# Reading a minibinder's interface, mutant by mutant

The target is a bacterial helix-turn-helix transcriptional regulator.

Target sequence: MPKEEILYDLAELFKVFGDSTRIKILWALDASEMCVCDIAALLNMSQSAISHQLRVLKQAKLVKNRKEGKVVYYSLDDDHVRQIFDQGLAHIYEGW

Starting binder: SSSSSSSAWEALKEALKDLVKAKRALKEFLKEFLSDDEDEDAKNALKSIIEFMKPIIEALFEFLIENGVIDEDDELFADFLDDIDDDD

Structure prediction before any mutation:
């Protein structure tokens, strides 16, 4: 039987990716760096909804930003998105 | 009969439920918003993410079934199996 702390770690790991809007944002940022307005236009969503999700992703260290003049651009922090899924998959397949 | 497993297992079930919903929403987004005349690289990147999610969701379902948290008649599992059949 898996230990409780491992179950909570798995749940937290996959909760970040359990929102289609967050996955769409990561998908968009994988292709290129974008500001909130560009992401909102691409995904046909409000800028406030996108801005909220970017704060969640930034707090999880999956995206980063930089300022260029008055515009804030977001990009993937690094290749951690795929690594996080791979780590979760490895835990599941290694047996328990 | 103290069972700390119920709250941890429920957290994992909720994450799995969210992943299944997210995968379905991404499929619909690919189908409706990224038509054949869109950038091929962008379409292939999204397809790769969706295909990457599939084995993770499958493994989580197997994990929960093996540990008795859900059974193979679970409605979410049935919905997921229908969803991947439509990928053909």
């Amino acid at each position: 039987m898996p230990k409780e702390e491992i179950l909570y770690d798995l749940a937290e790991l996959f909760k970040v990716f359990g929102d289609s809007t967050r996955i769409k944002i990561l998908w968009a940022l994988d292709a290129s760096e974008m500001c909130v307005c560009d992401i909102a236009a691409l995904l046909n969503m409000s800028q406030s909804a996108i801005s909220h999700q970017l704060r969640v992703l930034k707090q999880a260290k999956l995206v980063k930003n930089r300022k260029e003049g008055k515009v804030v651009y977001y990009s993937l922090d690094d290749d951690h998105v795929r690594q996080i899924f791979d780590q979760g998959l490895a835990h599941i397949y290694e047996g328990w | 009969s103290s069972s700390s497993s119920s709250s941890a297992w429920e957290a994992l079930k909720e994450a799995l439920k969210d992943l299944v919903k997210a995968k379905r929403a991404l499929k619909e987004f690919l189908k409706e918003f990224l038509s054949d005349d869109e950038d091929e690289d962008a379409k292939n990147a999204l397809k790769s993410i969706i295909e990457f999610m599939k084995p993770i969701i499958e493994a989580l379902f197997e994990f929960l079934i093996e540990n008795g948290v859900i059974d193979e008649d679970d409605e979410l599992f049935a919905d997921f199996l229908d969803d991947i059949d439509d990928d053909d």

Every structure and binding outcome here comes from a computed prediction of the interface, not from a measurement.

## 1. Ala22→Lys and Ser48→His

Problem: What do Ala22→Lys and Ser48→His together do to binding?

Solution: They cause a large predicted reduction. The binder's Ala22, in its first helix, lies against target Gly18, Asp19 and Ser20, while Ser48, in its second, has no consistent partner. The mutant cannot be placed reliably. Lysine may overcrowd alanine's spot, but neither mutation is tested alone. The starting design remains the current lead.

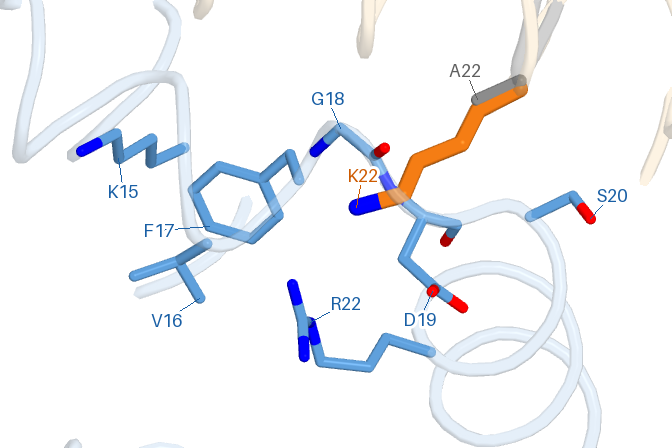
Ala22→Lys, laid onto the earlier design's pose near target Gly18, Asp19 and Ser20, with the old side chain gray, the new one orange and target residues blue. Dashes in these pictures mark polar contacts in a single prediction; only those that persist from model to model count as bonds in the text.

## 2. Ser5→Glu

Problem: Does Ser5→Glu make the binder less effective?

Solution: No, it is predicted to be about equally effective. Near the start of the first helix, Ser5 has no lasting contact. Glutamate only grazes target Glu4, which the binder's Ala8 stops touching. The mutation is not kept.

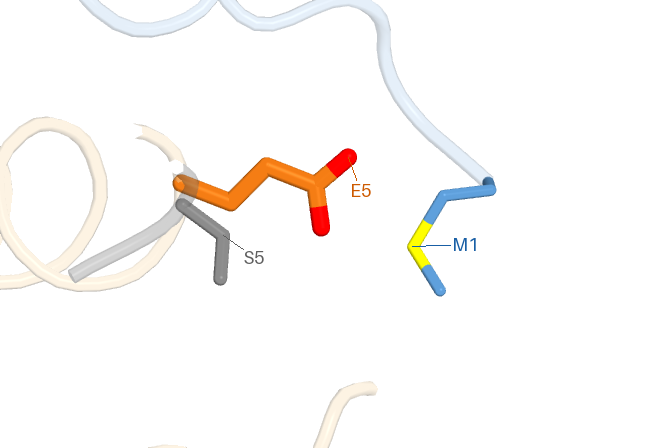
Ser5→Glu beside target Met1.

## 3. Leu12→Trp

Problem: Imagine the current lead with only Leu12→Trp changed. How would its affinity compare?

Solution: Predicted affinity is lower. The binder's Leu12 rests on target Leu10 and Ala11, a nonpolar helical surface well suited to leucine. With tryptophan the pose becomes uncertain, perhaps because its broad ring does not fit. Leucine stays.

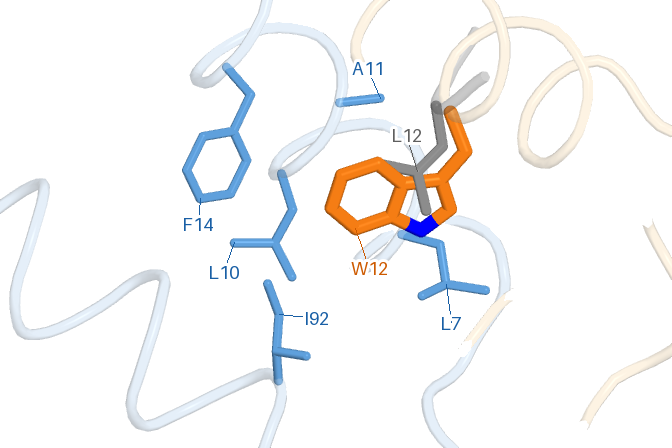
Leu12→Trp among target Leu7, Leu10, Ala11, Phe14 and Ile92.

## 4. Ala15→Tyr and Pro55→Met

Problem: Honestly, are Ala15→Tyr and Pro55→Met bad news for binding?

Solution: Yes, predicted binding suffers badly. The binder's Ala15 nestles against target Ala11, Phe14 and Lys15, whereas Pro55, in the second helix, just brushes target Tyr93. No dependable pose emerges. Tyrosine could be too bulky, though replacing proline could also reshape the second helix. Both are dropped.

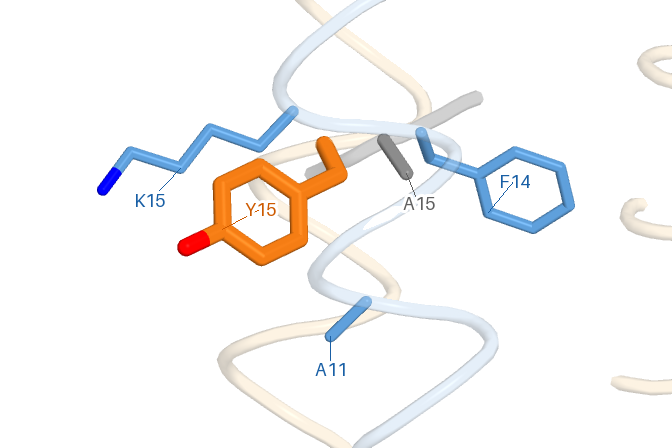
Ala15→Tyr against target Ala11, Phe14 and Lys15.

## 5. Asp18→Glu and Met53→Val

Problem: Which way do Asp18→Glu and Met53→Val push binding?

Solution: Downward, the prediction says. The binder's Asp18 sits against target Gly18, and Met53, in the second helix, skims target Phe17. Glutamate keeps the charge but adds length, while valine is shorter and less comfortable in helices. The mutant's placement is unclear, and either could be responsible. Neither is kept.

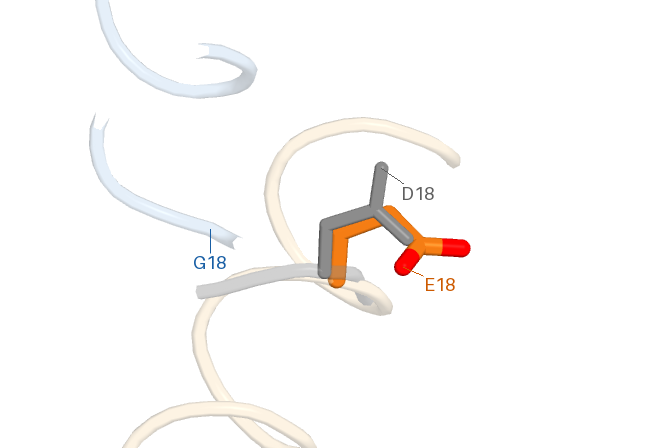
Asp18→Glu next to target Gly18.

## 6. Phe52→His

Problem: What is the binding outcome of Phe52→His?

Solution: No meaningful shift is predicted. In the second helix, Phe52 leans on target Phe85. The more polar histidine gives that up and only brushes target Arg82, suggesting this aromatic pairing is dispensable. The current lead is unchanged.

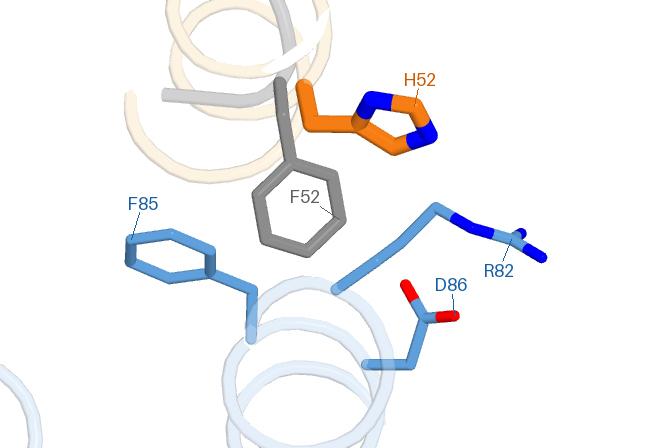
Phe52→His near target Arg82, Phe85 and Asp86.

## 7. Trp9→Leu

Problem: Does Trp9→Leu leave the binder less effective?

Solution: No, it is predicted to be more effective. The binder's Trp9 touches target Pro2 and Leu7, and leucine retains only Leu7. The contacts alone do not explain the gain, though a smaller nonpolar side chain may let the first helix settle more comfortably. This mutant becomes the current lead.

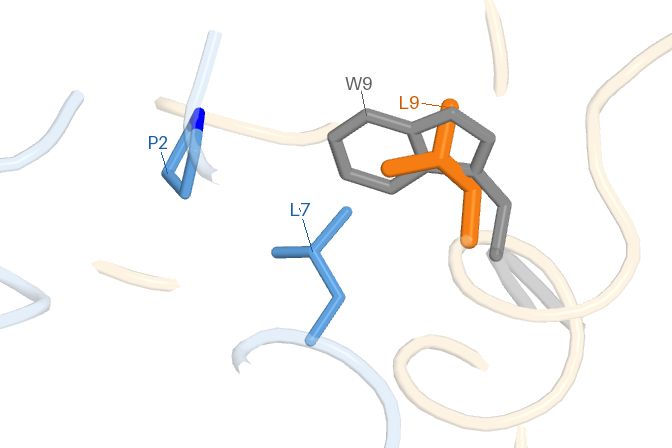
Trp9→Leu beside target Pro2 and Leu7.

## 8. Leu9→Ala

Problem: Suppose the current lead differs only by Leu9→Ala. Where does its affinity land?

Solution: Far lower, by prediction. Leucine covers target Leu7, and with alanine no trustworthy pose is found. Taken with tryptophan, this suggests the position needs enough nonpolar bulk to reach Leu7, with a medium size fitting best. Leu9 stays.

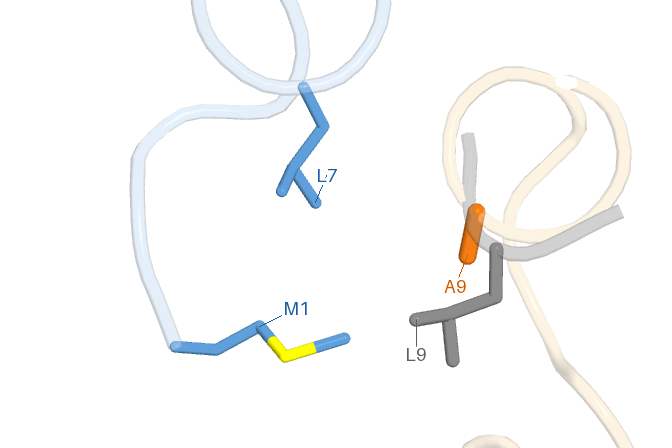
Leu9→Ala near target Met1 and Leu7.

## 9. Ala42→Leu

Problem: Is Ala42→Leu bad news for binding?

Solution: Yes, modelled binding falls sharply. Ala42, in the second helix, presses against target Trp27 and hydrogen-bonds to it through the binder's backbone. The mutant has no well-defined pose. Leucine has the same backbone, so its bulk probably prevents that close approach. Alanine is retained.

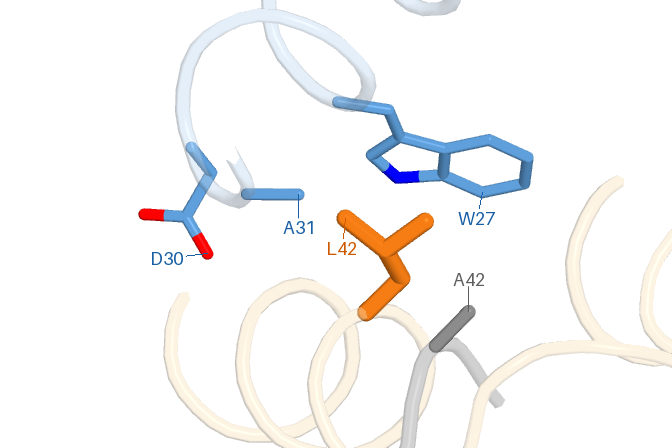
Ala42→Leu by target Trp27, Asp30 and Ala31.

## 10. Asp18→Lys

Problem: In which direction does Asp18→Lys move binding?

Solution: Predicted binding goes down. In the current lead, Asp18 forms a salt bridge with target Lys15 as well as touching Gly18. Lysine touches both but replaces the bridge with neighboring positive charges, a plausible cost. Elsewhere, target Ile92 trades the binder's Ala59 for Phe63. The mutation is dropped.

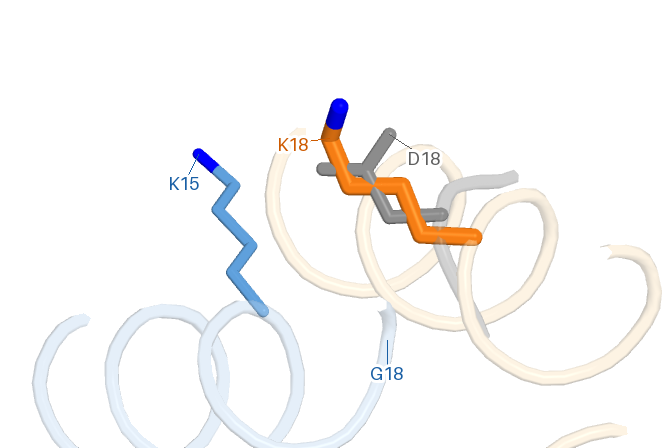
Asp18→Lys beside target Lys15 and Gly18.

## 11. Asp18→Thr

Problem: What happens to binding with Asp18→Thr?

Solution: A large reduction is predicted. Neutral threonine cannot form aspartate's salt bridge to target Lys15, and the pose turns unreliable. Charge cannot be the whole story, since lysine costs less. Threonine's branched shape may also suit the helix, or the tight spot over target Gly18, poorly. Asp18 stays.

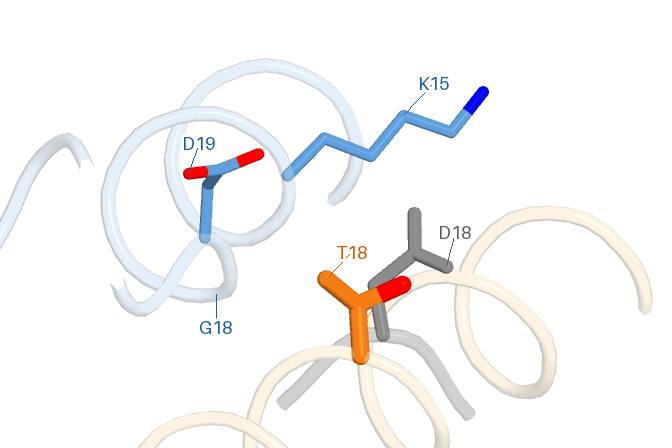
Asp18→Thr near target Lys15, Gly18 and Asp19.

## 12. Leu34→Lys

Problem: Does Leu34→Lys render the binder less effective?

Solution: No, the prediction is about level. Leu34, in the loop between the binder's helices, touches target Trp27, while lysine finds no regular partner. Other binder residues also meet that ring, which may make this contact expendable. The current lead stands.

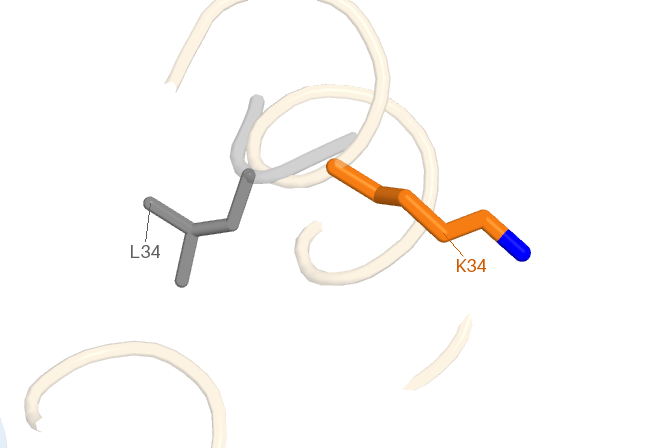
Leu34→Lys, with the old binder laid onto the new pose and no target residue near enough to draw.

## 13. Ser5→Glu and Ser6→Arg

Problem: Picture the current lead with Ser5→Glu and Ser6→Arg. How would its affinity compare?

Solution: Predicted affinity is higher. Where Ser5 had no stable partner, Glu5 rests on target Met1. Ser6 grazed target Glu4, but Arg6 holds no consistent contact. Farther away, the binder's Met53 gains target Ile23.

Both new residues favor helices more than serine does and may steady the first helix. Glu5 alone was neutral in the starting design and Arg6 is untested alone, so credit goes to the pair. Both enter the current lead.

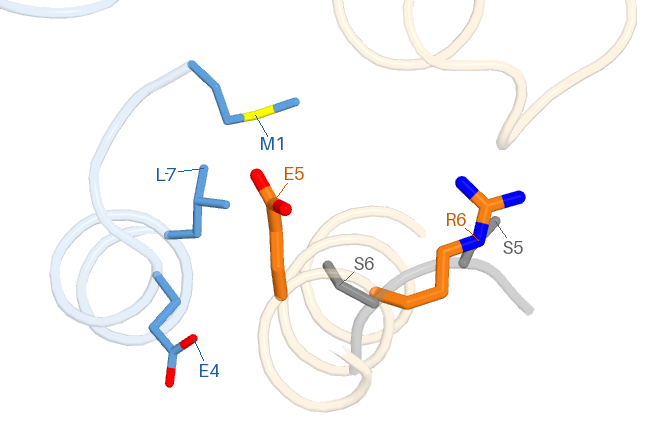
Ser5→Glu and Ser6→Arg near target Met1, Glu4 and Leu7, with the old binder laid onto the new pose.

## 14. Glu5→Gln and Leu34→Arg

Problem: Do Glu5→Gln and Leu34→Arg spell trouble for binding?

Solution: No, the predicted effect is neutral. Glutamine keeps glutamate's contact with target Met1, suggesting the charge is not essential. Arg34 lets go of target Trp27, while the binder's Phe33 picks it up and Met53 loses target Ile23. Neither mutation is carried forward.

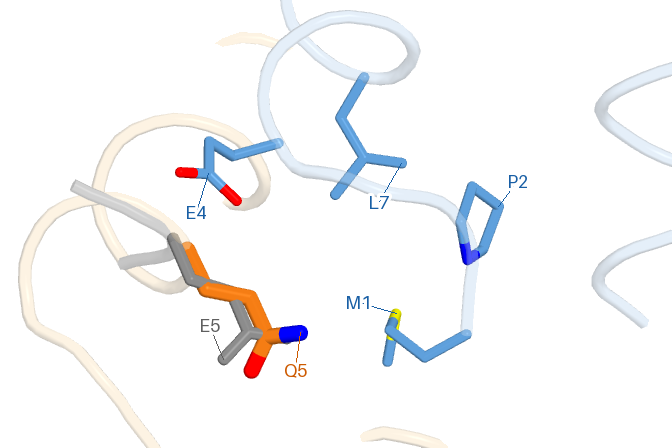
Glu5→Gln near target Met1, Pro2, Glu4 and Leu7.

## 15. Ala45→Arg

Problem: Which way does Ala45→Arg push binding?

Solution: Upward, in the prediction. From the second helix, Ala45 hardly reaches target Trp27. Arginine hydrogen-bonds to that residue's backbone, forms a salt bridge with target Asp30 and lies against Ala31. Its length and positive tip appear well matched to this acidic spot. Arg45 joins the current lead.

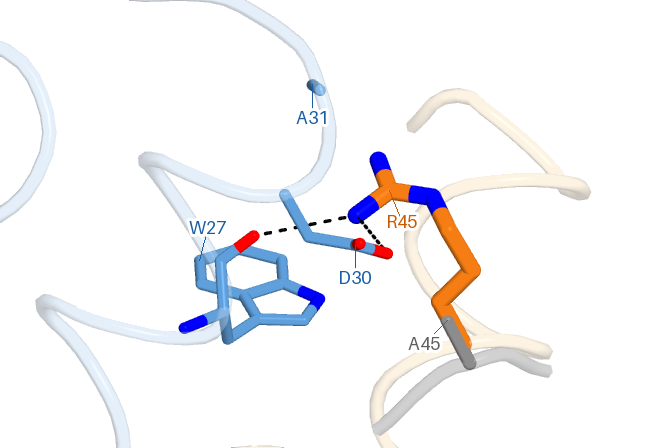
Ala45→Arg with target Trp27, Asp30 and Ala31.

## 16. Ala15→Asp

Problem: What is the outcome for binding of Ala15→Asp?

Solution: A steep predicted drop. Alanine fits against target Ala11, Phe14 and Lys15, but the mutant cannot be positioned with confidence. Despite the nearby lysine, aspartate probably brings unwelcome charge and bulk to a snug, largely nonpolar site. Crowding would also fit the earlier mutant containing Tyr15. Alanine stays.

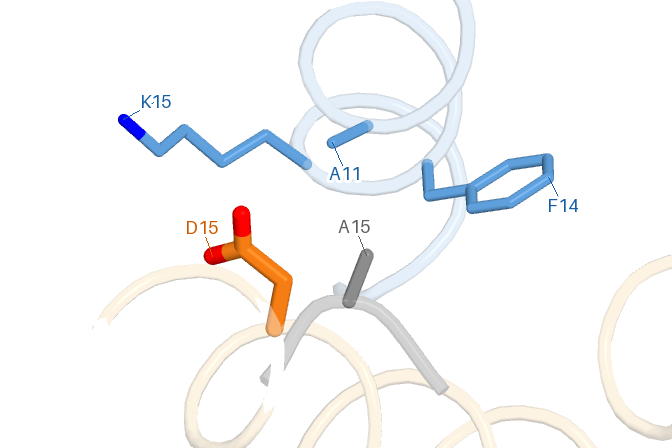
Ala15→Asp against target Ala11, Phe14 and Lys15.

## 17. Leu19→Met

Problem: Is the binder less effective with Leu19→Met?

Solution: Yes, it is expected to bind less well. In the first helix, Leu19 spans target Phe14, Phe17 and Gly18, whereas methionine keeps only Phe14. Both are nonpolar, so leucine's branched shape probably fills this patch better. Leucine is kept.

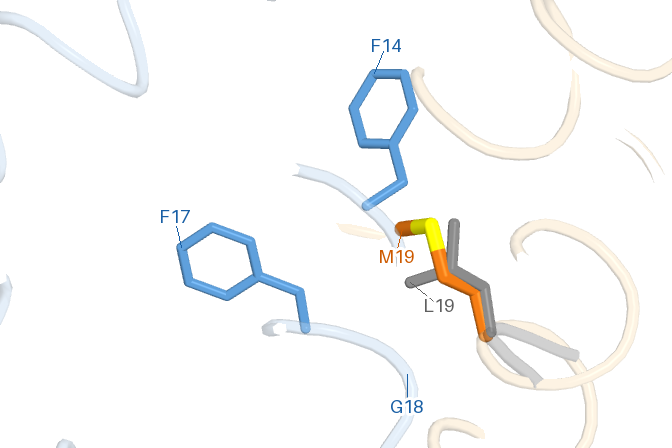
Leu19→Met among target Phe14, Phe17 and Gly18.

## 18. Arg24→Lys

Problem: Imagine changing only Arg24→Lys in the current lead. How does affinity compare?

Solution: Predicted affinity is roughly unchanged. At this first-helix position, neither side chain engages the target consistently, and the positive charge is preserved. Arginine remains.

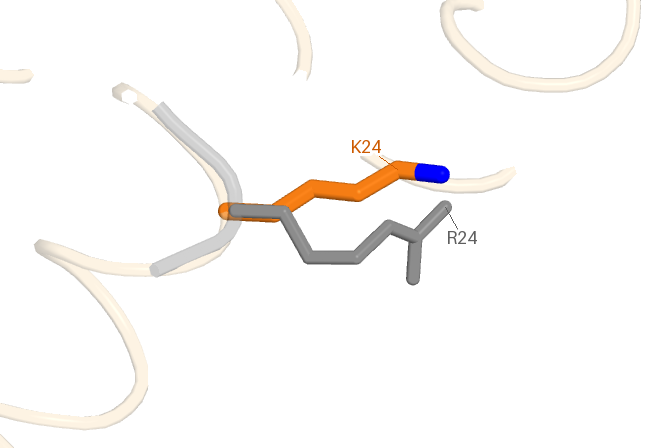
Arg24→Lys, with no target residue close enough to show.

## 19. Leu26→Phe

Problem: Frankly, is Leu26→Phe bad news for binding?

Solution: Yes, predicted binding suffers greatly. The binder's Leu26 sits on target Ser20, Ile23 and Lys24. Phenylalanine keeps the latter pair but exchanges Ser20 for Trp27.

Along the first helix, Glu5 loses target Met1, Leu19 loses Gly18 and Ala22 loses Ser20. The binder's Phe33, Ile56 and Ala59 gain target Trp27, Phe85 and Tyr93 respectively, evidently without compensating. The larger ring may lever the first helix out of position. Leu26 stays.

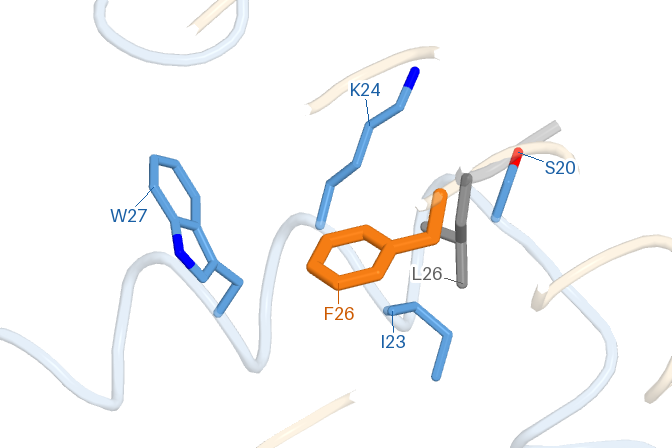
Leu26→Phe near target Ser20, Ile23, Lys24 and Trp27.

## The resulting design

The best design carries Ser5→Glu, Ser6→Arg, Trp9→Leu and Ala45→Arg. Its predicted binding is far better than the starting design's, and its interface is modelled with confidence.

Final binder: SSSSERSALEALKEALKDLVKAKRALKEFLKEFLSDDEDEDAKNRLKSIIEFMKPIIEALFEFLIENGVIDEDDELFADFLDDIDDDD

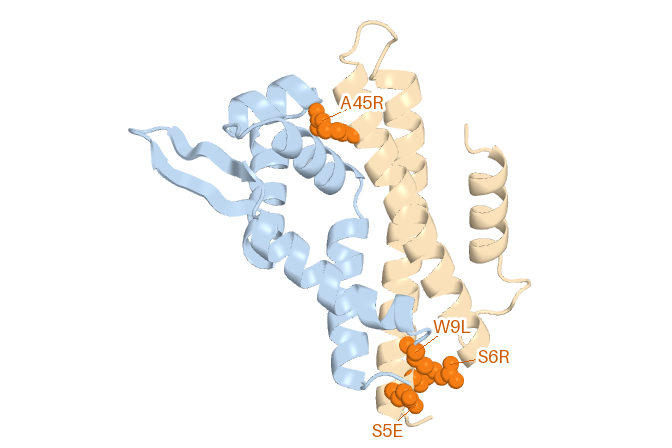
The whole final complex, with the target pale blue, the binder pale orange and side chains that differ from the start as orange spheres.

## What this target wants

The predictions favor a first helix that alternates leucines with small residues. Binder Leu9 covers target Leu7, Leu12 and Leu19 meet the patch around target Phe14, and Leu26 rests by target Ile23. Between them, alanine suits position 15 and probably 22, although the latter changes only alongside another mutation. Aspartate is preferred at binder position 18, close to target Lys15 and Gly18.

On the second helix, the predictions favor a small Ala42 against target Trp27 and a long, positive Arg45 reaching target Asp30. Binder Phe29, Leu46 and Ile49 also surround Trp27, while Ile56, Leu60 and Phe63 add nonpolar packing elsewhere, but none of these is tested. Glu5 and Arg6 help as a pair, and positions 24, 34 and 52 tolerate the substitutions tried.

The predictions argue against large rings at binder positions 12 and 26, extra bulk at 42, negative charge at 15, lysine or threonine at 18, methionine at 19, and shrinking position 9 to alanine.